Molecular recognition of a cartilaginous fish SCP domain by a minibinder

The target was an SCP domain-containing protein from Chondrichthyes, the cartilaginous fishes, and the sequence used may represent just one domain of it.

Target sequence: MAVLKSLQTKLTESSTKAHNSYRKIHQAPPLTYNKEITKECQEWANYLAPAGKMEHSTTKNGENIWYKWATDLGEVFGKEAVDAWYNEIKDYNFNEPGFKSETGHFTQLVWKSTTEMGIAYAVHENVAIAVAQYSPAGNITNPSFFEENVLPPATSNTGLIAYW

The starting design was an 89-residue minibinder: MKKKVKEIKLKNVIPYKDEKGNYIFYDRDLNQAAIFKADEDGEVTDEEYEEVKKQYKKMREEYKKYREEKLKEFRKLIKEKEGEGTLNI

In silico complex, binder last:
């Protein structure tokens, strides 16, 4: 079931803003919102929610998916998915850069060379789904790519103290 | 011996060429890719191809174990403790 158009716009804007706030911390340029990518995200989210499935699409873009099930789903959650992807940073070792399943959503979120994104939401009964896609895709495992694209937190009066 | 990158077939992998000329094998389930450095005809050596297959197989095995564990935790949270759960995919 589609969410109202005005609510979708609010969710997309807050989600894009959250991405770019996190990316700024990691010295990554802001992502440009792409409505064609968002259309792909919406189609996939609309498929996953009623099917109860947890799988990636066949896109060439990078793809982060957030799946929530609740007995009482409650109100729509603009930043919740983005925060869940970013919070994987607690398990990421900047002294040993590389891909791990535990941190792959964080590393894609802050991937420096990614320039565009789309994101869409679907709700069906007890299930809420966020699908985000990124172009060019991140998480490229060849030597030096993680080191160059997943930078530690940059200057902030509060953020950098934790990484000295 | 050389092979054309676009003829290389790995399960769940979509090969393509990026804007910088790198050939990318990207696994949707793993949200990750590998790059071949191809010659001007879009080809890679048999040695490069076999190394990608080996790395891909290893990463797929590690992902399957991780995913199974996370799904088990997710279902347990819903059923036994809190009446809600979230999962990154």
């Amino acid at each position: 079931m589609a969410v109202l158009k005005s609510l979708q716009t609010k969710l997309t804007e807050s989600s894009t803003k959250a991405h770019n706030s996190y990316r700024k911390i990691h010295q990554a340029p802001p992502l440009t919102y792409n409505k064609e990518i968002t259309k792909e995200c919406q189609e996939w989210a609309n498929y996953l929610a009623p099917a109860g499935k947890m799988e990636h699409s066949t896109t060439k873009n990078g793809e982060n998916i957030w799946y929530k099930w609740a007995t009482d789903l409650g109100e729509v959650f603009g930043k919740e998915a983005v925060d869940a992807w970013y919070n994987e940073i607690k398990d990421y070792n900047f002294n040993e850069p590389g891909f791990k399943s535990e941190t792959g959503h964080f590393t894609q979120l802050v991937w420096k060379s990614t320039t565009e994104m789309g994101i869409a939401y679907a709700v069906h009964e007890n299930v809420a789904i966020a699908v985000a896609q990124y172009s060019p895709a991140g998480n490229i495992t060849n030597p030096s790519f993680f080191e160059e694209n997943v930078l530690p937190p940059a200057t902030s009066n509060t953020g950098l103290i934790a990484y000295w | 011996m050389k092979k054309k990158v676009k003829e290389i077939k790995l399960k769940n992998v979509i090969p393509y060429k990026d804007e910088k000329g790198n050939y990318i094998f990207y696994d949707r389930d793993l949200n990750q890719a590998a790059i071949f450095k191809a010659d001007e005809d879009g080809e890679v050596t048999d040695e490069e191809y076999e190394e990608v297959k080996k790395q891909y197989k290893k990463m797929r095995e590690e992902y399957k174990k991780y995913r199974e564990e996370k799904l088990k935790e997710f279902r347990k949270l819903i059923k036994e403790k809190e009446g809600e759960g979230t999962l990154n995919i």

The site on the target centred on the strand from G62 to A70 and the preceding loop, M54 to N61. It extended to a pocket lined by A84, W85, E88 and H105, a loop bearing F99 and S101, and the stretch from A137 to F145.

All structures were computed, and each effect on binding was a call made from the modelled interface, never a measurement. A script applied every set of changes to the running best, which was replaced only when a variant outranked it.

1. The A33K+G83A variant was predicted to bind much less strongly than the starting design, and was discarded. Binder A33 had paired its backbone with target N139 and T141, whereas lysine only grazed that stretch. Binder G83 had made a backbone hydrogen bond with target T71, and alanine kept no stable contact. Glycine can adopt conformations that are costly for other residues, which may have mattered in this loop, but either change could have caused the loss.

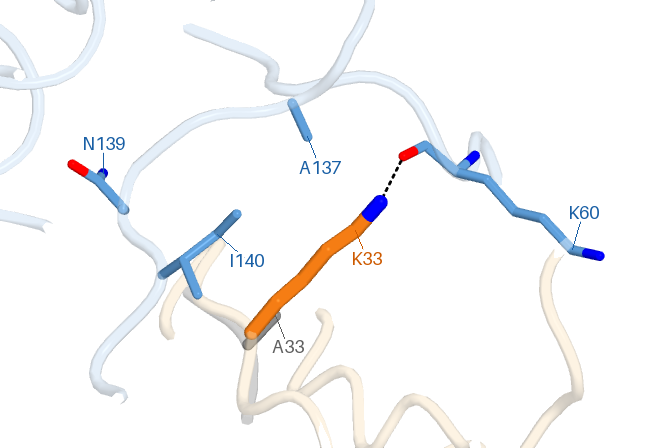
Binder change A33K beside target K60, A137, N139 and I140, with the old side chain in gray, the new one in orange and target residues in blue. Dashes in these pictures mark polar contacts in a single prediction; the text counts only contacts that most of the models share.

2. R28E+F74M was classed as reducing predicted affinity, and the starting design stayed. Binder R28, in a loop, had lain along target T58, T59 and K60 and hydrogen-bonded to the backbone of the latter two. Glutamate, which cannot donate hydrogen bonds to carbonyls as arginine does, touched only T58. In the binder's helix, methionine at 74 kept the phenylalanine's contact with target Y67 but lost M54. Binder N31 also lost bonds to target N64 and N139, and contacts gained elsewhere apparently did not compensate.

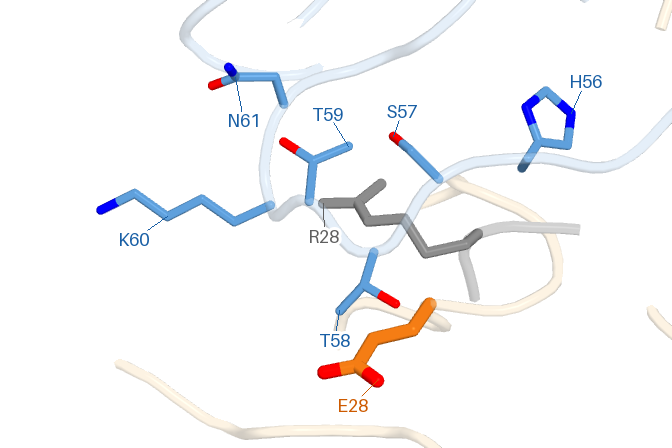
Binder change R28E beside the target loop from H56 to N61.

3. The I78V variant's computed affinity was higher, and it became the running best. This helix position of the binder rested against target W69 both before and after losing a methyl group. Farther away, binder A34 gained backbone pairing with target N139, while contacts around binder residues 31 to 33 were reshuffled. The smaller side chain may have let the binder settle differently, although the local contact alone did not explain the gain.

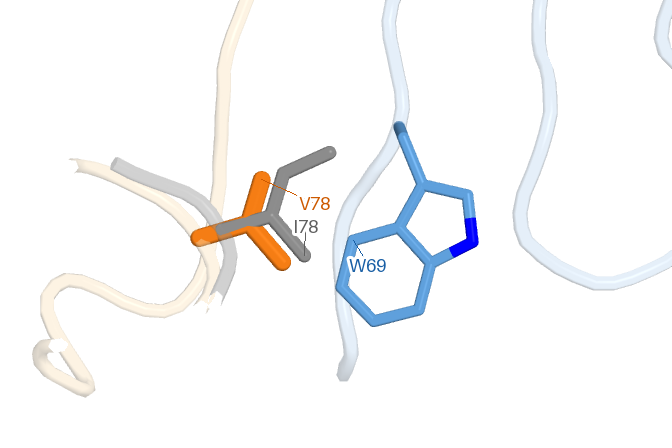
Binder change I78V next to target W69.

4. Y26K+N31Q amounted to an upgrade in predicted binding and was carried forward. Both positions lay in binder strands. Y26 had simply leaned on target K60; lysine kept that contact and added hydrogen bonds to the backbone of target T59 and N61. N31 had been only marginally engaged in the running best, whereas the longer glutamine lay against target H56 and E63, bonded to the E63 backbone, and used its own backbone to bond to N139. Binder R28 also gained a bond to the target H56 backbone. Flexible hydrogen-bond donors seemed to suit this exposed main chain, though the two changes were never separated.

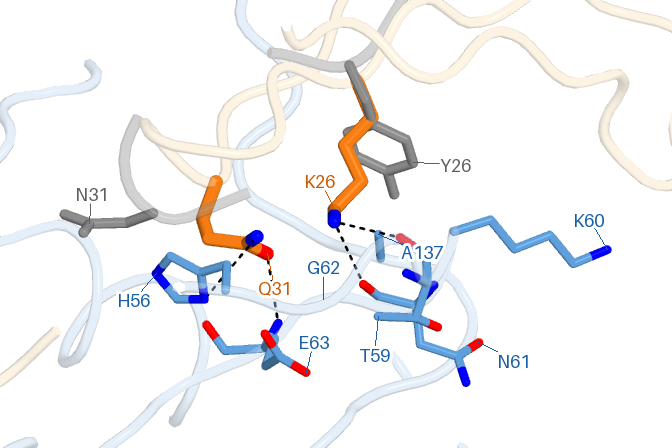
Binder changes Y26K and N31Q among target H56, T59, K60, N61 and E63.

5. The R28V+L87K variant was expected to bind far less strongly and was dropped. Binder R28 had by now been bonding to the backbone of target H56 and S57, and the short, nonpolar valine hardly reached that loop. In the binder's terminal strand, lysine at 87 preserved backbone pairing with target Y67 but gave up the leucine's contact with M54. Both a polar anchor and a hydrophobic contact disappeared, and their shares of the loss were unresolved.

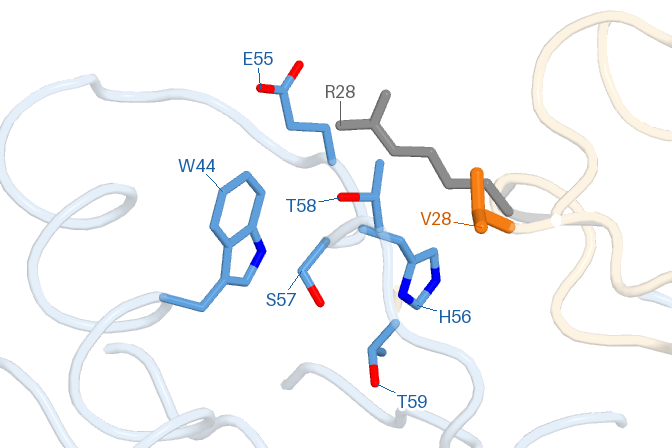
Binder change R28V near target W44 and the loop from E55 to T59.

6. A33E+A34I was classed as roughly neutral for predicted affinity and was not kept. Glutamate at binder position 33 retained the backbone bonds to target N139 and T141 and added contact with I140. Isoleucine at 34, like alanine, scarcely met target T141 and N142. Position 33 could therefore hold a larger residue, which suggested that size alone did not account for variant 1.

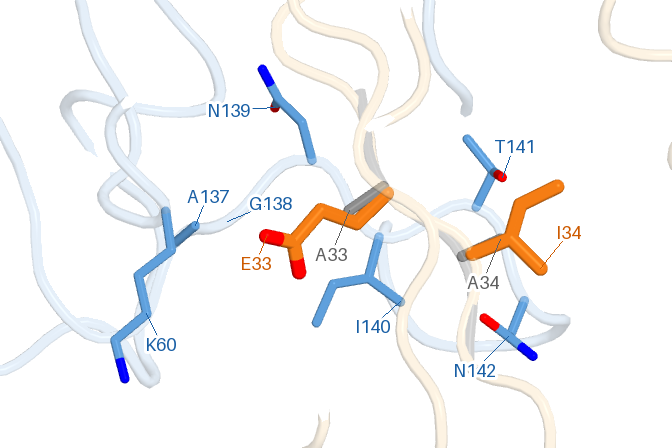
Binder changes A33E and A34I alongside target residues A137 to N142.

7. The modelled affinity of L30N+E82I was about the same as that of the running best, which remained in place. Asparagine at binder loop position 30 met target F99, as leucine had. Isoleucine at loop position 82 lost the bond that the E82 backbone had made to target T71. Neither that bond nor a hydrophobic residue at 30 appeared essential.

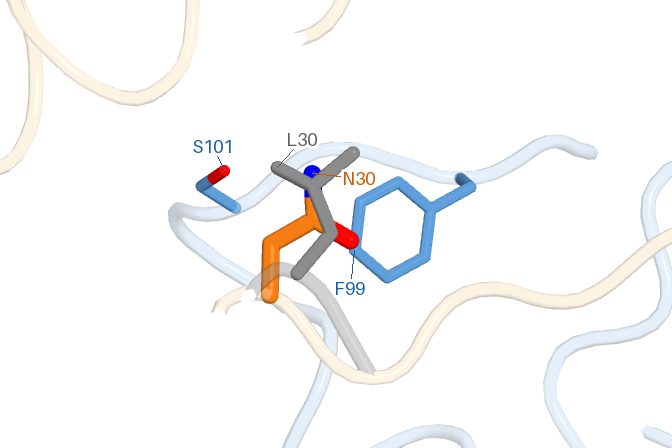
Binder change L30N near target F99 and S101.

8. Y16D+N88W was a major downgrade in predicted binding and was set aside. Binder Y16 had covered target K60, and aspartate made no lasting contact despite its complementary charge. Binder N88 had occupied the pocket of target A84, W85 and H105, hydrogen-bonding to the A84 backbone and to target E88. Tryptophan kept the packing and the E88 bond and reached target W66, but lost the bond to A84. The added bulk evidently did not make up for what the pair of changes removed.

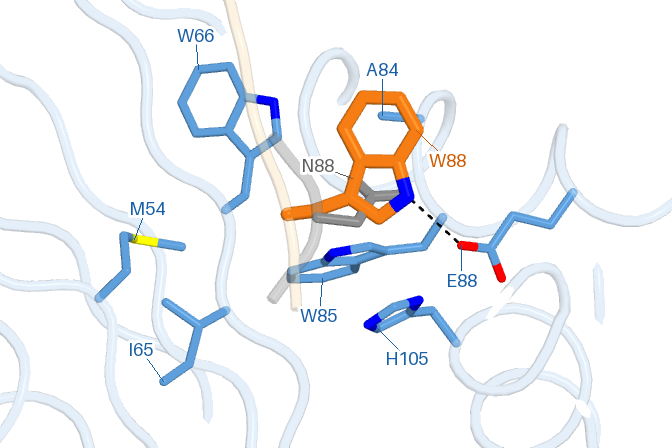
Binder change N88W among target W66, A84, W85, E88 and H105.

9. The Q32A+Y63H variant was predicted to bind more strongly and became the running best. Alanine at binder strand position 32 still touched target F99 but surrendered the glutamine's hydrogen bond to T141, which binder Y56 now bonded to and rested against. In the binder's helix, Y63 had only brushed target S101, whereas histidine packed against it and formed a hydrogen bond. Trimming residue 32 may have made room for Y56, and the compact imidazole may have suited the serine, but neither change was tested alone.

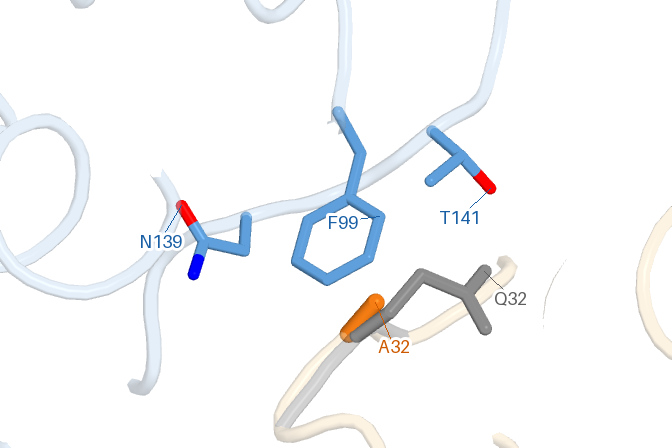
Binder change Q32A near target F99, N139 and T141.

10. R28P+I35E was classed as sharply reducing predicted affinity and was rejected. No reliable bound arrangement emerged, so only the earlier contacts could be interpreted. Proline lacked the donors with which binder R28 had held the target H56 and S57 backbone. Glutamate put a charge where binder I35, in a strand, had met the nonpolar target I140 and F145. Either mismatch was a plausible cause.

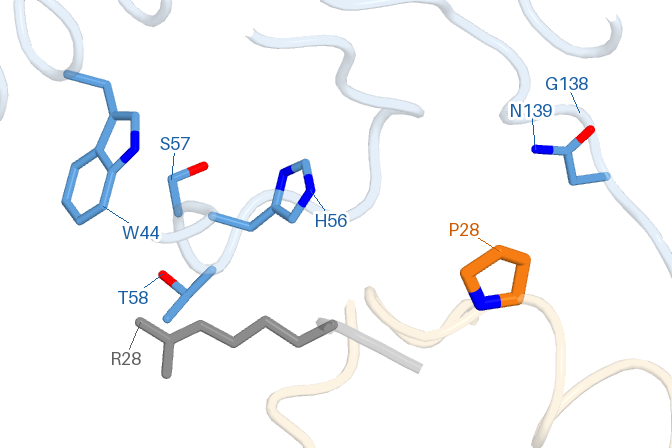
Binder change R28P near target H56, S57 and T58, with the variant laid onto the earlier design's pose.

11. The computed affinity of R28P+E69K was far lower, and the running best stood. Proline at binder position 28 made no persistent contact, and binder I14 lost its contact with target K60. Binder helix position 69 had no stable target contact as either glutamate or lysine. Loss of the arginine was the more direct explanation, consistent with variants 2, 5 and 10, although an indirect effect of the charge reversal remained possible.

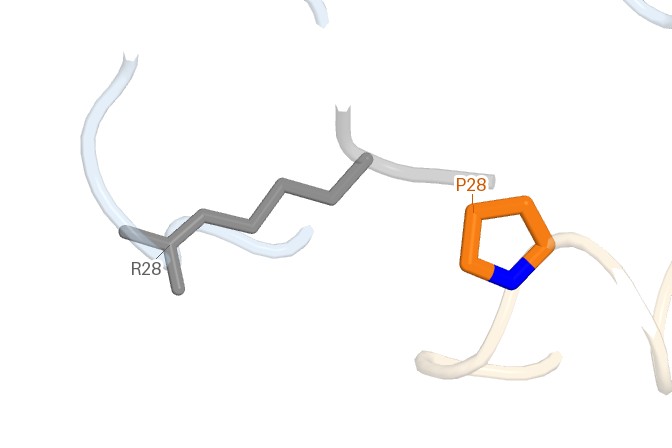
Binder change R28P, with the old binder laid onto the new pose and no target residue close enough to be drawn.

12. I14T+N88V represented a steep downgrade in modelled binding and was not retained. The complex could not be placed with confidence. Binder I14, in a strand, had rested on target T58 and K60, and threonine offered less nonpolar surface. Valine at binder position 88 could not reproduce the side-chain hydrogen bonds to target A84 and E88. Either deficit may have contributed.

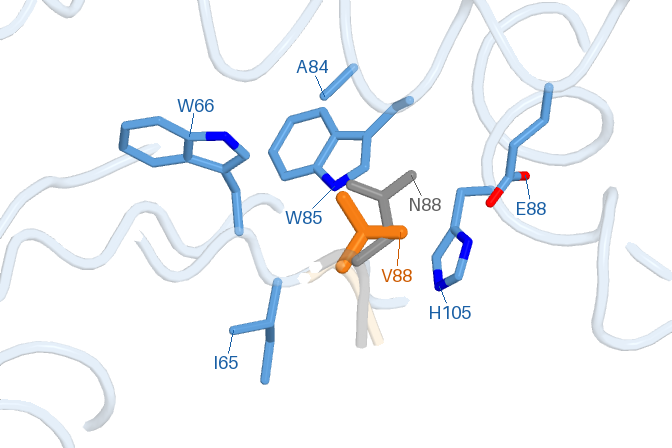
Binder change N88V among target I65, W66, A84, W85, E88 and H105.

13. The Q55H+N88D variant was expected to bind much less strongly and was discarded. Its pose, too, was uncertain. Binder Q55, in the helix, had made only glancing contact with target T141. Aspartate at binder position 88 kept the shape of asparagine but replaced its donor group, bringing a negative charge toward target E88 and the A84 carbonyl. Together with variants 8 and 12, this suggested a need for a small, neutral donor, though position 88 was never changed alone.

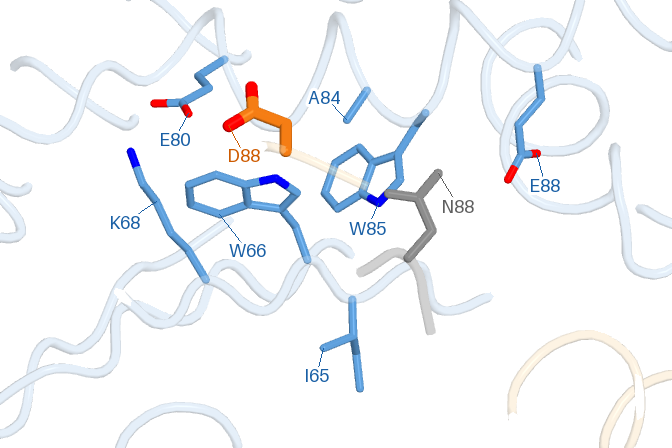
Binder change N88D near target W66, K68, A84, W85 and E88, with the variant laid onto the earlier design's pose.

14. I89V was classed as strongly reducing predicted affinity and was dropped. The binder's C-terminal isoleucine had nestled against target M54, H56 and I65, while its backbone bonded to I65 and H105. With valine, no dependable pose was found. The same trimming that was favored at binder position 78 probably left this hydrophobic recess underfilled.

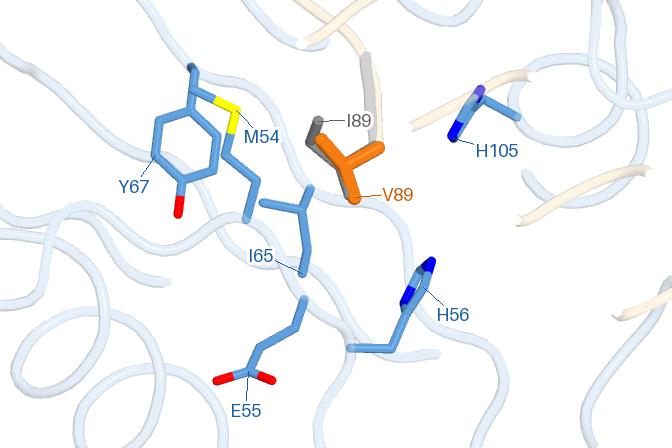
Binder change I89V among target M54, H56, I65, Y67 and H105.

15. The E51K variant's predicted affinity was far lower, and it was not adopted. Binder E51 lay in the helix without any steady target contact, yet the lysine variant gave no trustworthy pose. The contacts did not explain this result; an effect on the binder's own fold or charge balance was only a conjecture.

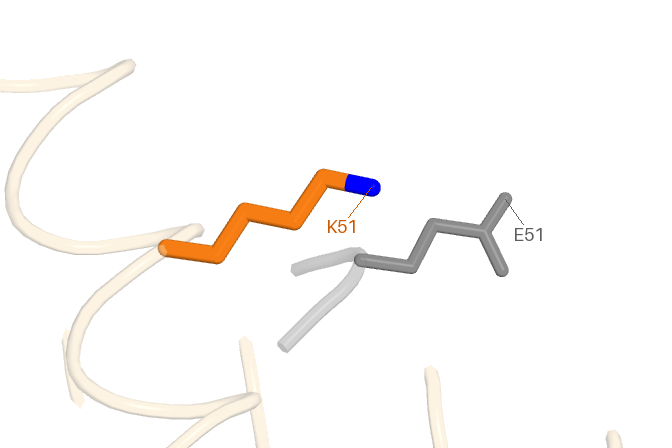
Binder change E51K, with the variant laid onto the earlier design's pose and no target residue close enough to be drawn.

The overall best was variant 9, which carried Y26K+N31Q+Q32A+Y63H+I78V. Its interface was modelled with confidence, and it was predicted to bind far better than the starting design.

Final sequence: MKKKVKEIKLKNVIPYKDEKGNYIFKDRDLQAAAIFKADEDGEVTDEEYEEVKKQYKKMREEHKKYREEKLKEFRKLVKEKEGEGTLNI

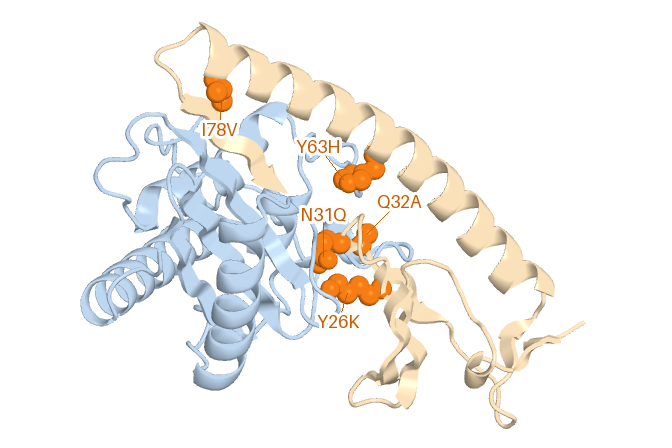
The whole final complex, with the target in pale blue, the binder in pale orange and the side chains that differ from the start as orange spheres.

The predictions favored a binder that gripped the target's main chain in several places. Binder G85, L87 and I89 paired with the target strand from I65 to W69, G83 continued the pairing to T71, and residue 33 paired with target N139 and T141. Long hydrogen-bond donors at binder positions 26, 28 and 31 suited the target backbone between H56 and E63. The preferred pocket residues were a small neutral amide at binder position 88 and a full-sized isoleucine at 89.

Around these anchors, the favored design placed nonpolar binder L71, F74 and L87 on target M54, V78 on W69, I35 on I140 and F145, and I14 and Y16 on K60. It also combined a small residue at binder position 32 with histidine at 63, facing target S101. Binder positions 30, 34 and 82 appeared tolerant. On the evidence of single changes, the predictions argued against shortening binder I89 or reversing the charge of E51. On the less direct evidence of paired changes, they argued against replacing binder R28 or N88, combining lysine at 33 with alanine at 83, or putting charges at the packing positions 16, 35 and 87.